Client: What surface of the bacterial protein MutT does this 70-residue minibinder cover?

The target sequence is: MLRRIDLEEPKIYAAGILLFSLEPKLRFLLLRHRTRWDLPKGHMEHSESLKECAFREFYEETGIYPDLIRLIDGFQYQTQYYTKTRKFQSKPILKELNIFLGLIDHTPDVKLTEHSHFEWIEWAPPHKIQFETIDPLLAEVEKFWKSYI

The starting binder is: MSESEKESLEEQRQVLLSIARELVKELREMIRSGRKSKSGSSKKEDKEFAELLALLMFVNREIREIERAQ

Here is the predicted structure of the unmutated complex.
Amino acid sequence: MLRRIDLEEPKIYAAGILLFSLEPKLRFLLLRHRTRWDLPKGHMEHSESLKECAFREFYEETGIYPDLIRLIDGFQYQTQYYTKTRKFQSKPILKELNIFLGLIDHTPDVKLTEHSHFEWIEWAPPHKIQFETIDPLLAEVEKFWKSYI
Amino acid sequence: MSESEKESLEEQRQVLLSIARELVKELREMIRSGRKSKSGSSKKEDKEFAELLALLMFVNREIREIERAQ
């Protein structure tokens, strides 16, 4: 009983994709918002799965069609954090972010909507791109593929 | 590093590059084949895909290690 009282369920679920491109080199896509790197992601809507949300948000932010992307089974980076709202709520809201790993055969054109820039970065761990949000994700990706060797 | 050692590393790098190209070719074919399937992939196919990608990442790391030594 006490354990369940101490465990808060997320109020907001979000999903996104870390997309790798096979050719010409194995590279991954990051988006830029002002001074920070980010991933294509957004909030889950009613009646959709986390994967459906991830594909929908990815397309909305990059113009890359979902059917071009193959998700890599067995990888799901999950993190939870509180967000503040200043309107009509006095309590921080728990949010859960889920990042899937995707692969596309060739580097596509990227059509930005809300981000200012993008970059395809060669996969060459260890990466030191952005300590609090990107680097832990990339470390988990490296750990994931090493589990198969 | 001696000239003989440099030649040996370059030979190793070329073998690894050949392996990487074959892995890329196979992964590419699996991606494109999956686009045509409405039923999705099997658990066996998903495991094979992840294994091939992991091997490609390992091979690419070995290539980078040789390049750093040169």

Consultant: Its two helices lie across a hydrophobic patch that includes the target's I72, L101, L103, W145 and Y148, bordered by charged loop residues such as E23, R70 and D105. All the structures and binding outcomes here are computed, and none is measured. Each mutant is compared with the template, meaning the best design so far.

Client: What does L53F do in the binder's second helix?

Consultant: Predicted affinity is higher. Leucine touches only the target's I72, whereas phenylalanine also reaches the strand residues L101 and L103. The larger ring probably fills hydrophobic space that leucine leaves open. This mutant becomes the template.

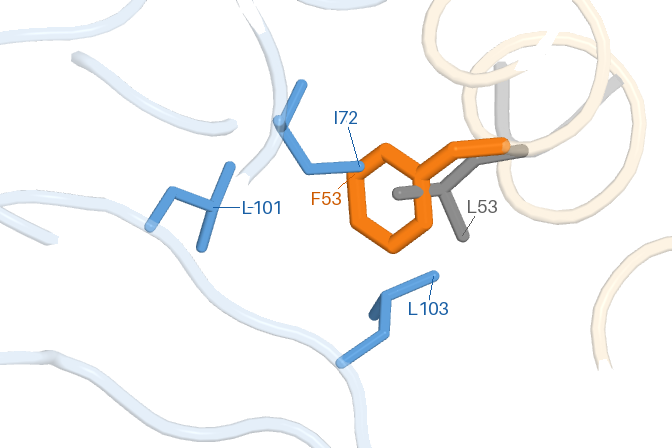
L53F beside the target's I72, L101 and L103, with the old side chain gray, the new one orange and target residues blue. Throughout, dashed lines are the polar contacts of just the one model drawn; a bond that most other predictions lack is treated as absent in the text.

Client: And R32N, in the first helix?

Consultant: The predicted effect is neutral, so the template stays. Arginine forms a salt bridge with the target's D105, which the shorter, uncharged asparagine only grazes. That bridge seems dispensable.

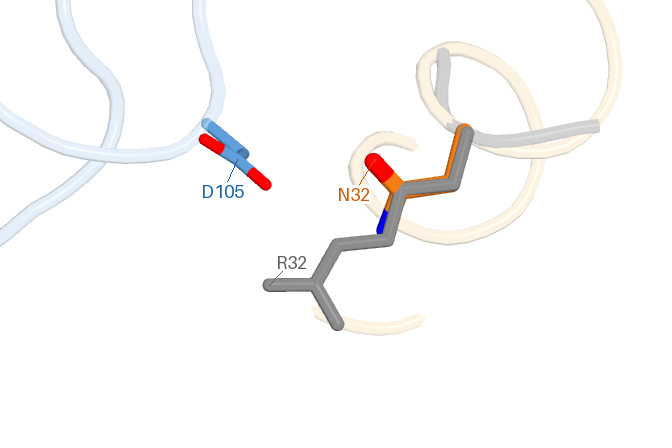
R32N near the target's D105.

Client: How does I31F/F49D/R61M fare?

Consultant: Predicted affinity is much lower, and the mutant is dropped. F31 adds contact with the target's L22 and R70, and M61 reaches P125 while removing a positive charge near K146. D49 forms a salt bridge with R70, but the binder's D46 loses its own, and the old ring's packing against I72 and L103 disappears. Putting a charge beside that greasy patch is a plausible cause, though the mutations are not separated.

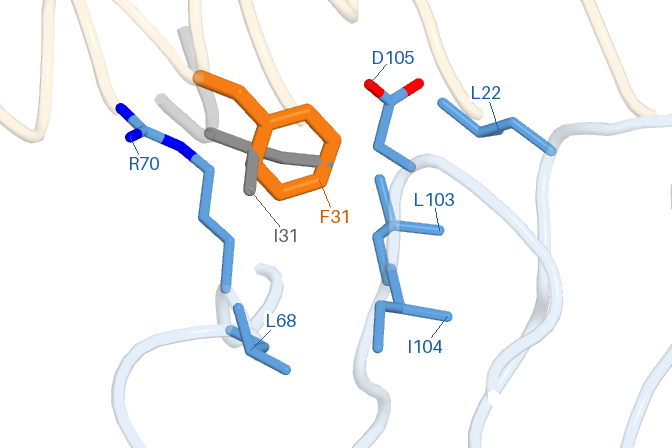
I31F among the target's L22, L68, R70, L103, I104 and D105.

Client: What about F49Y?

Consultant: Predicted affinity is about the same. Tyrosine keeps the packing on the target's R70, I72 and L103, touches L71 and hydrogen-bonds to the R70 backbone. Either ring apparently serves, and the template keeps phenylalanine.

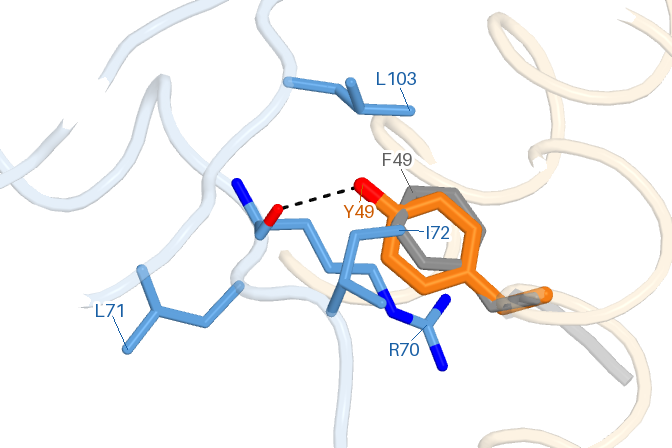
F49Y with the target's R70, L71, I72 and L103.

Client: What happens with L56P/N60Y/R68K?

Consultant: The predicted effect is strongly negative, with no reliable placement of the binder, so the mutant is discarded. In the template, L56 brushes the target's L22 and L26, N60 brushes W123, and R68 hydrogen-bonds to the P125 backbone. Proline lacks the backbone hydrogen a helix needs and may disrupt the second helix, but the other mutations could contribute.

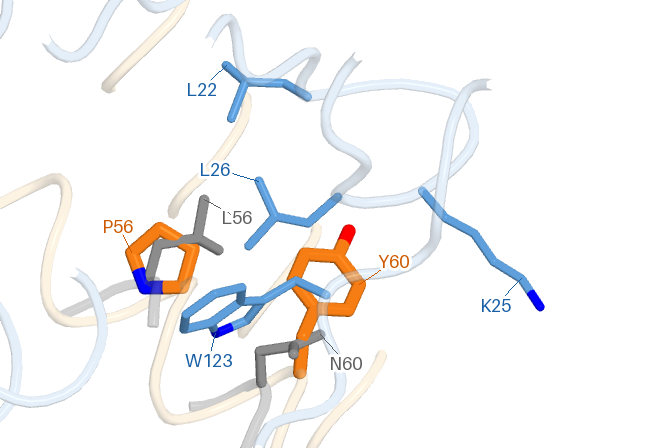
N60Y and L56P near the target's L22, K25, L26 and W123.

Client: Does F58Y change anything?

Consultant: The predicted effect is negligible. Both rings rest against the target's W145 and I149, and the hydroxyl finds no new partner. F58 stays.

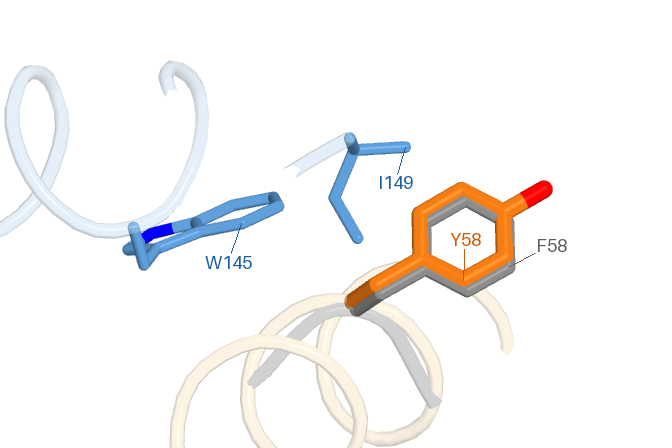
F58Y against the target's W145 and I149.

Client: How about R28I/N60D/R61H?

Consultant: The predicted effect is positive. I28 gives up a salt bridge with the target's E23 but lies against E23 and D105. D60, like asparagine, scarcely reaches W123. H61 keeps the contact with W145 without arginine's positive charge near K146, and the binder's R64 gains a salt bridge with E122. Reduced repulsion may help, though no single mutation can be credited. All three join F53 in the template.

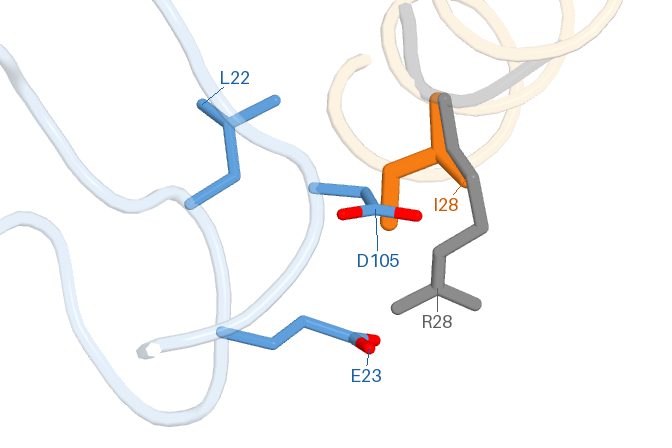
R28I beside the target's L22, E23 and D105.

Client: And E51L?

Consultant: Predicted affinity holds level, and E51 is retained. Both side chains lean on the target's Y148, so glutamate's carbon stem may already supply what that contact needs.

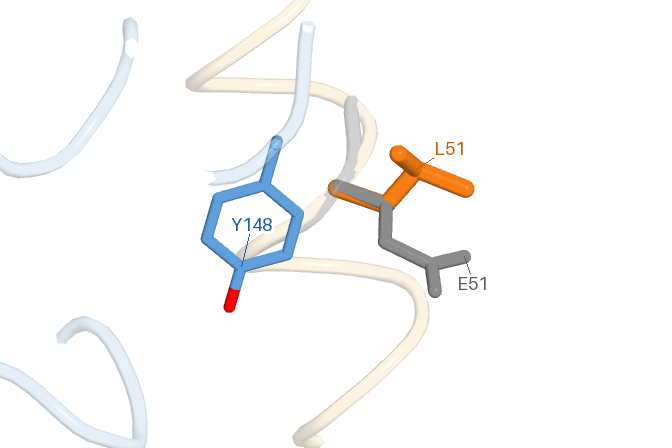
E51L next to the target's Y148.

Client: What comes of I28R/F53W/R64W?

Consultant: Predicted affinity is lower, so the template stands. R28 restores the salt bridge with the target's E23. W53 keeps phenylalanine's partners and adds V141, F144 and W145. W64 only skims P125, losing arginine's salt bridge with E122 and hydrogen bond to the W123 backbone, while the binder's R68 lets go of P125. Crowding at 53 or the losses along that loop could be responsible; extra contacts alone do not guarantee a gain.

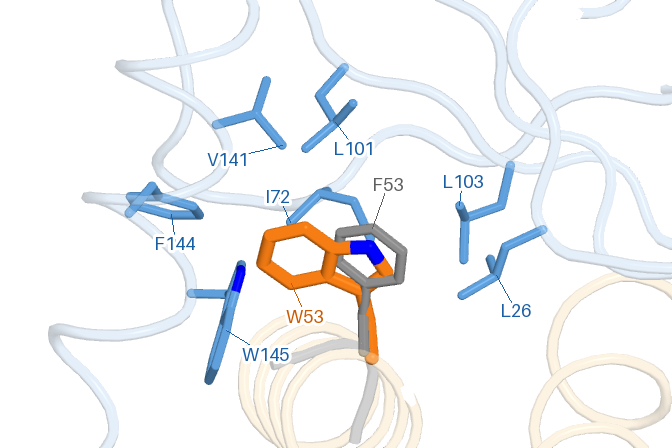
F53W among the target's L26, I72, L101, L103, V141, F144 and W145.

Client: What is the call on G34A/A50T/D60H?

Consultant: The predicted effect is neutral. A34 meets the target's R70, where glycine has no steady contact. T50 turns alanine's glancing contacts with I72, F144 and Y148 into firm ones and hydrogen-bonds to the D73 backbone. H60 settles against L26 and W123 and bonds to the W123 backbone, while the binder's R64 loses its bond there. None is carried forward.

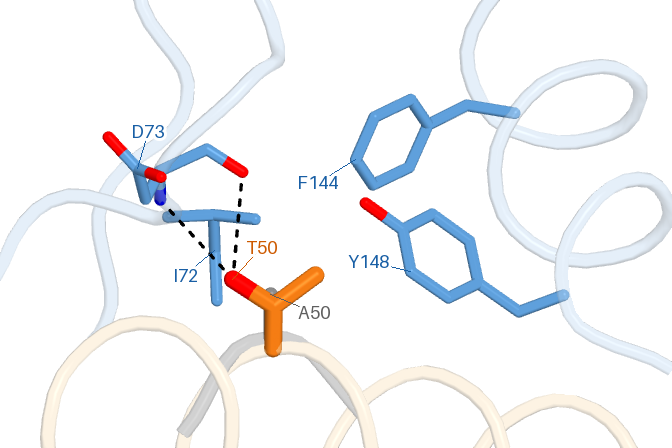
A50T with the target's I72, D73, F144 and Y148.

Client: And M30G?

Consultant: Predicted affinity is far lower. The backbone hydrogen bond between binder position 30 and the target's R70 disappears, and the binder shifts, pulling V24, L27 and I28 off the target's L22 and E23. Glycine still has the backbone atoms for that bond, so the likely explanation is indirect: its flexibility or missing side chain may unsettle the first helix. M30 stays.

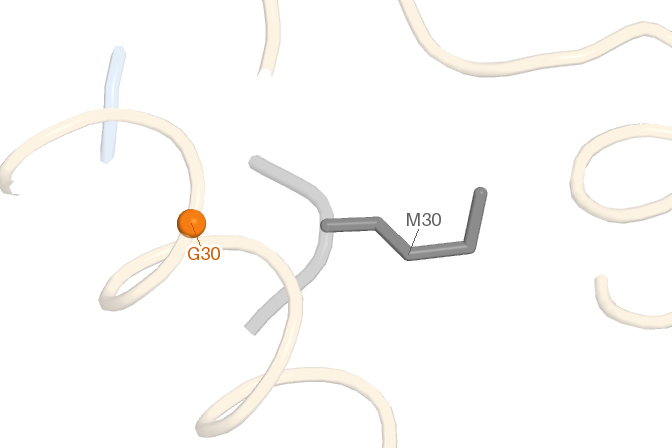
M30G with the template overlaid on the mutant's pose, and no target residue close enough to draw.

Client: What does A50T do alone?

Consultant: It leaves predicted affinity essentially unchanged and is not adopted. Threonine again fits against the target's I72, F144 and Y148 and bonds to the D73 backbone. The contacts do not explain the lack of benefit.

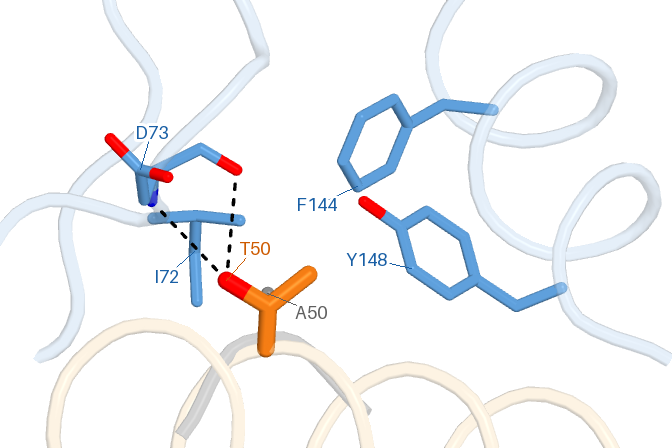
A50T on its own, beside the target's I72, D73, F144 and Y148.

Client: And D60H alone?

Consultant: Here too the predicted effect is neutral. Histidine gains packing on the target's L26 and W123 and a bond to the W123 backbone. The binder's R64 loses its links to E122 and W123, bonding to the P125 backbone instead. The exchanges may cancel, and D60 remains.

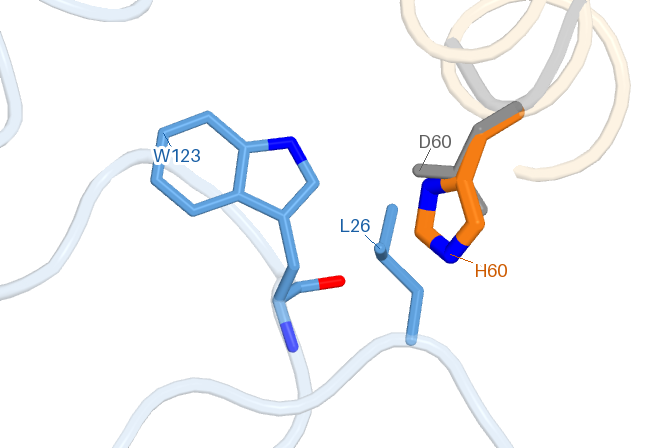
D60H near the target's L26 and W123.

Client: What about R64Q?

Consultant: Predicted affinity barely moves, so R64 is kept. Glutamine loses the salt bridge with the target's E122 but preserves the W123 backbone bond and the contact with A124. The charge therefore looks optional.

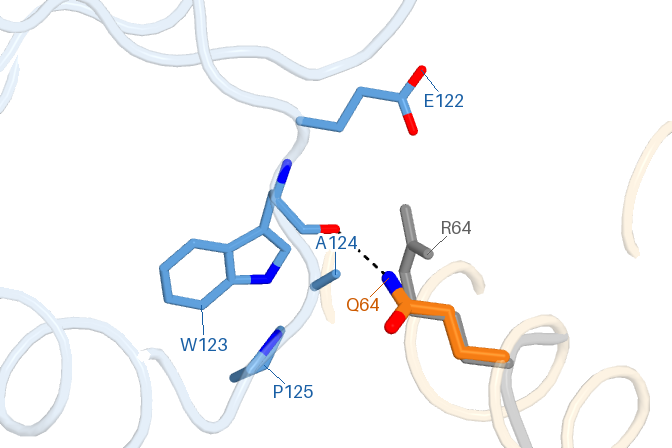
R64Q along the target's E122, W123, A124 and P125.

Client: How does E10I/R32K/D60H compare?

Consultant: Its predicted affinity matches the template's, and it is set aside. Binder position 10 has no steady target contact either way. K32 keeps the positive charge but loses the salt bridge with the target's D105, and H60 repeats its trade with the binder's R64 at W123.

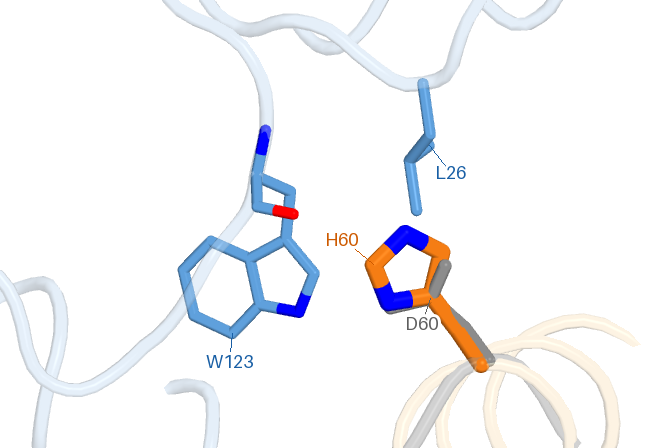
D60H in the combined mutant, with the target's L26 and W123.

Client: And L55Q?

Consultant: There is no appreciable predicted effect. Neither side chain holds a contact with the target, which probably explains the tolerance. L55 stays.

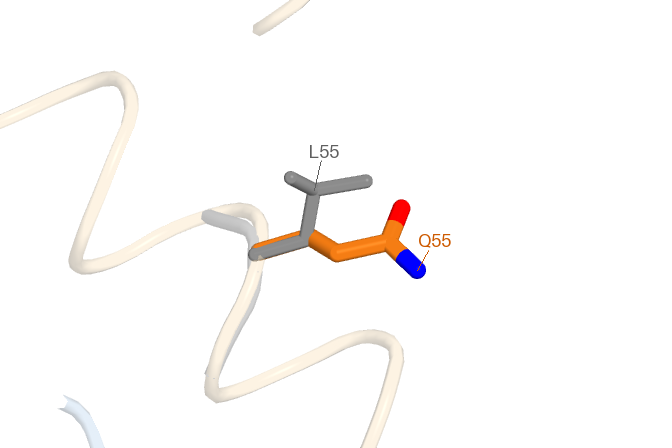
L55Q, with no target residue near enough to draw.

Client: What does V24I/L27E/E45K do?

Consultant: Predicted affinity is similar, although the binder shifts. Position 24 moves from the target's E23 to L103, I104 and D105, and position 27 swaps packing on L22 for a salt bridge with R70. K45, like glutamate, only grazes R70. The binder's L17 and R21 now meet L22, perhaps offsetting the contacts lost by I28 and M30. The template is unchanged.

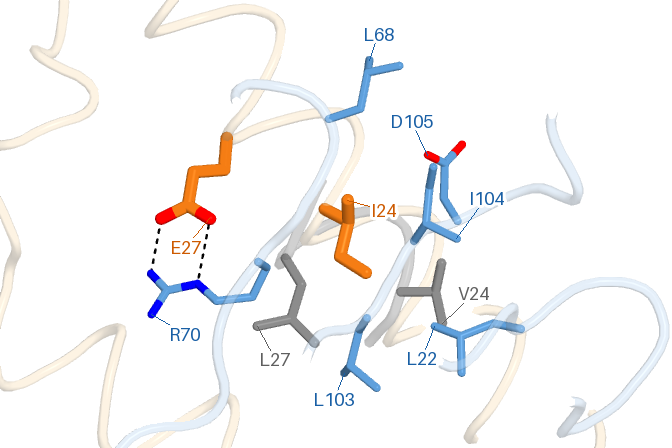
V24I and L27E with the template overlaid on the mutant's pose, near the target's L22, L68, R70, L103, I104 and D105.

Client: And F49Y/F53V/F58N?

Consultant: The predicted effect is sharply negative. Y49 keeps the ring's usual partners, but V53 loses the target's I72, L101 and L103 and touches only W145, while N58 loses W145 and keeps I149. The binder's M30 and R64 also lose their links to R70 and E122. Since F49Y alone is neutral, removing the rings at 53 and 58 is the likelier cause, though their shares are unknown.

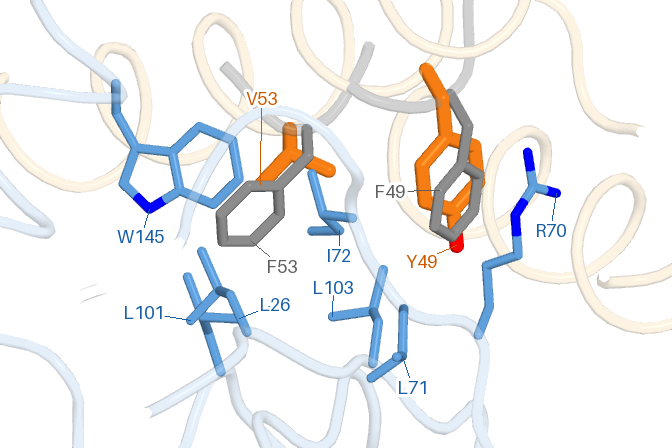
F49Y and F53V among the target's L26, R70, L71, I72, L101, L103 and W145.

Client: Which design is best overall?

Consultant: R28I/L53F/N60D/R61H, which has higher predicted affinity than the start and a confidently modelled interface.

Its sequence is: MSESEKESLEEQRQVLLSIARELVKELIEMIRSGRKSKSGSSKKEDKEFAELFALLMFVDHEIREIERAQ

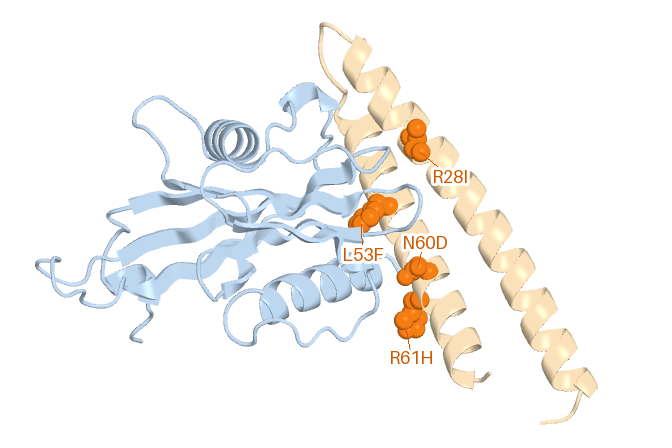
The final complex, with the target pale blue, the binder pale orange and side chains that differ from the start as orange spheres.

Client: So what does this target want from a binder?

Consultant: The predictions favor a hydrophobic face on the binder's second helix. Phenylalanine at 53, against the target's I72, L101 and L103, is the only gain traced to a single mutation. Phenylalanine or tyrosine suits 49, over R70, I72 and L103, and also 58, against W145 and I149. The binder's A54 and M57 complete that face, while M30 appears to steady the first helix and I31 covers L103 and I104.

At the edges, the predictions favor I28, D60 and H61 as a set, and suggest that the salt bridges from binder positions 32 and 64 are each optional. Extra contacts at 50 and 60 bring no clear predicted gain. They argue against glycine at 30 and, less certainly because these come in combinations, against aspartate at 49, valine or tryptophan at 53, proline at 56, asparagine at 58 and tryptophan at 64.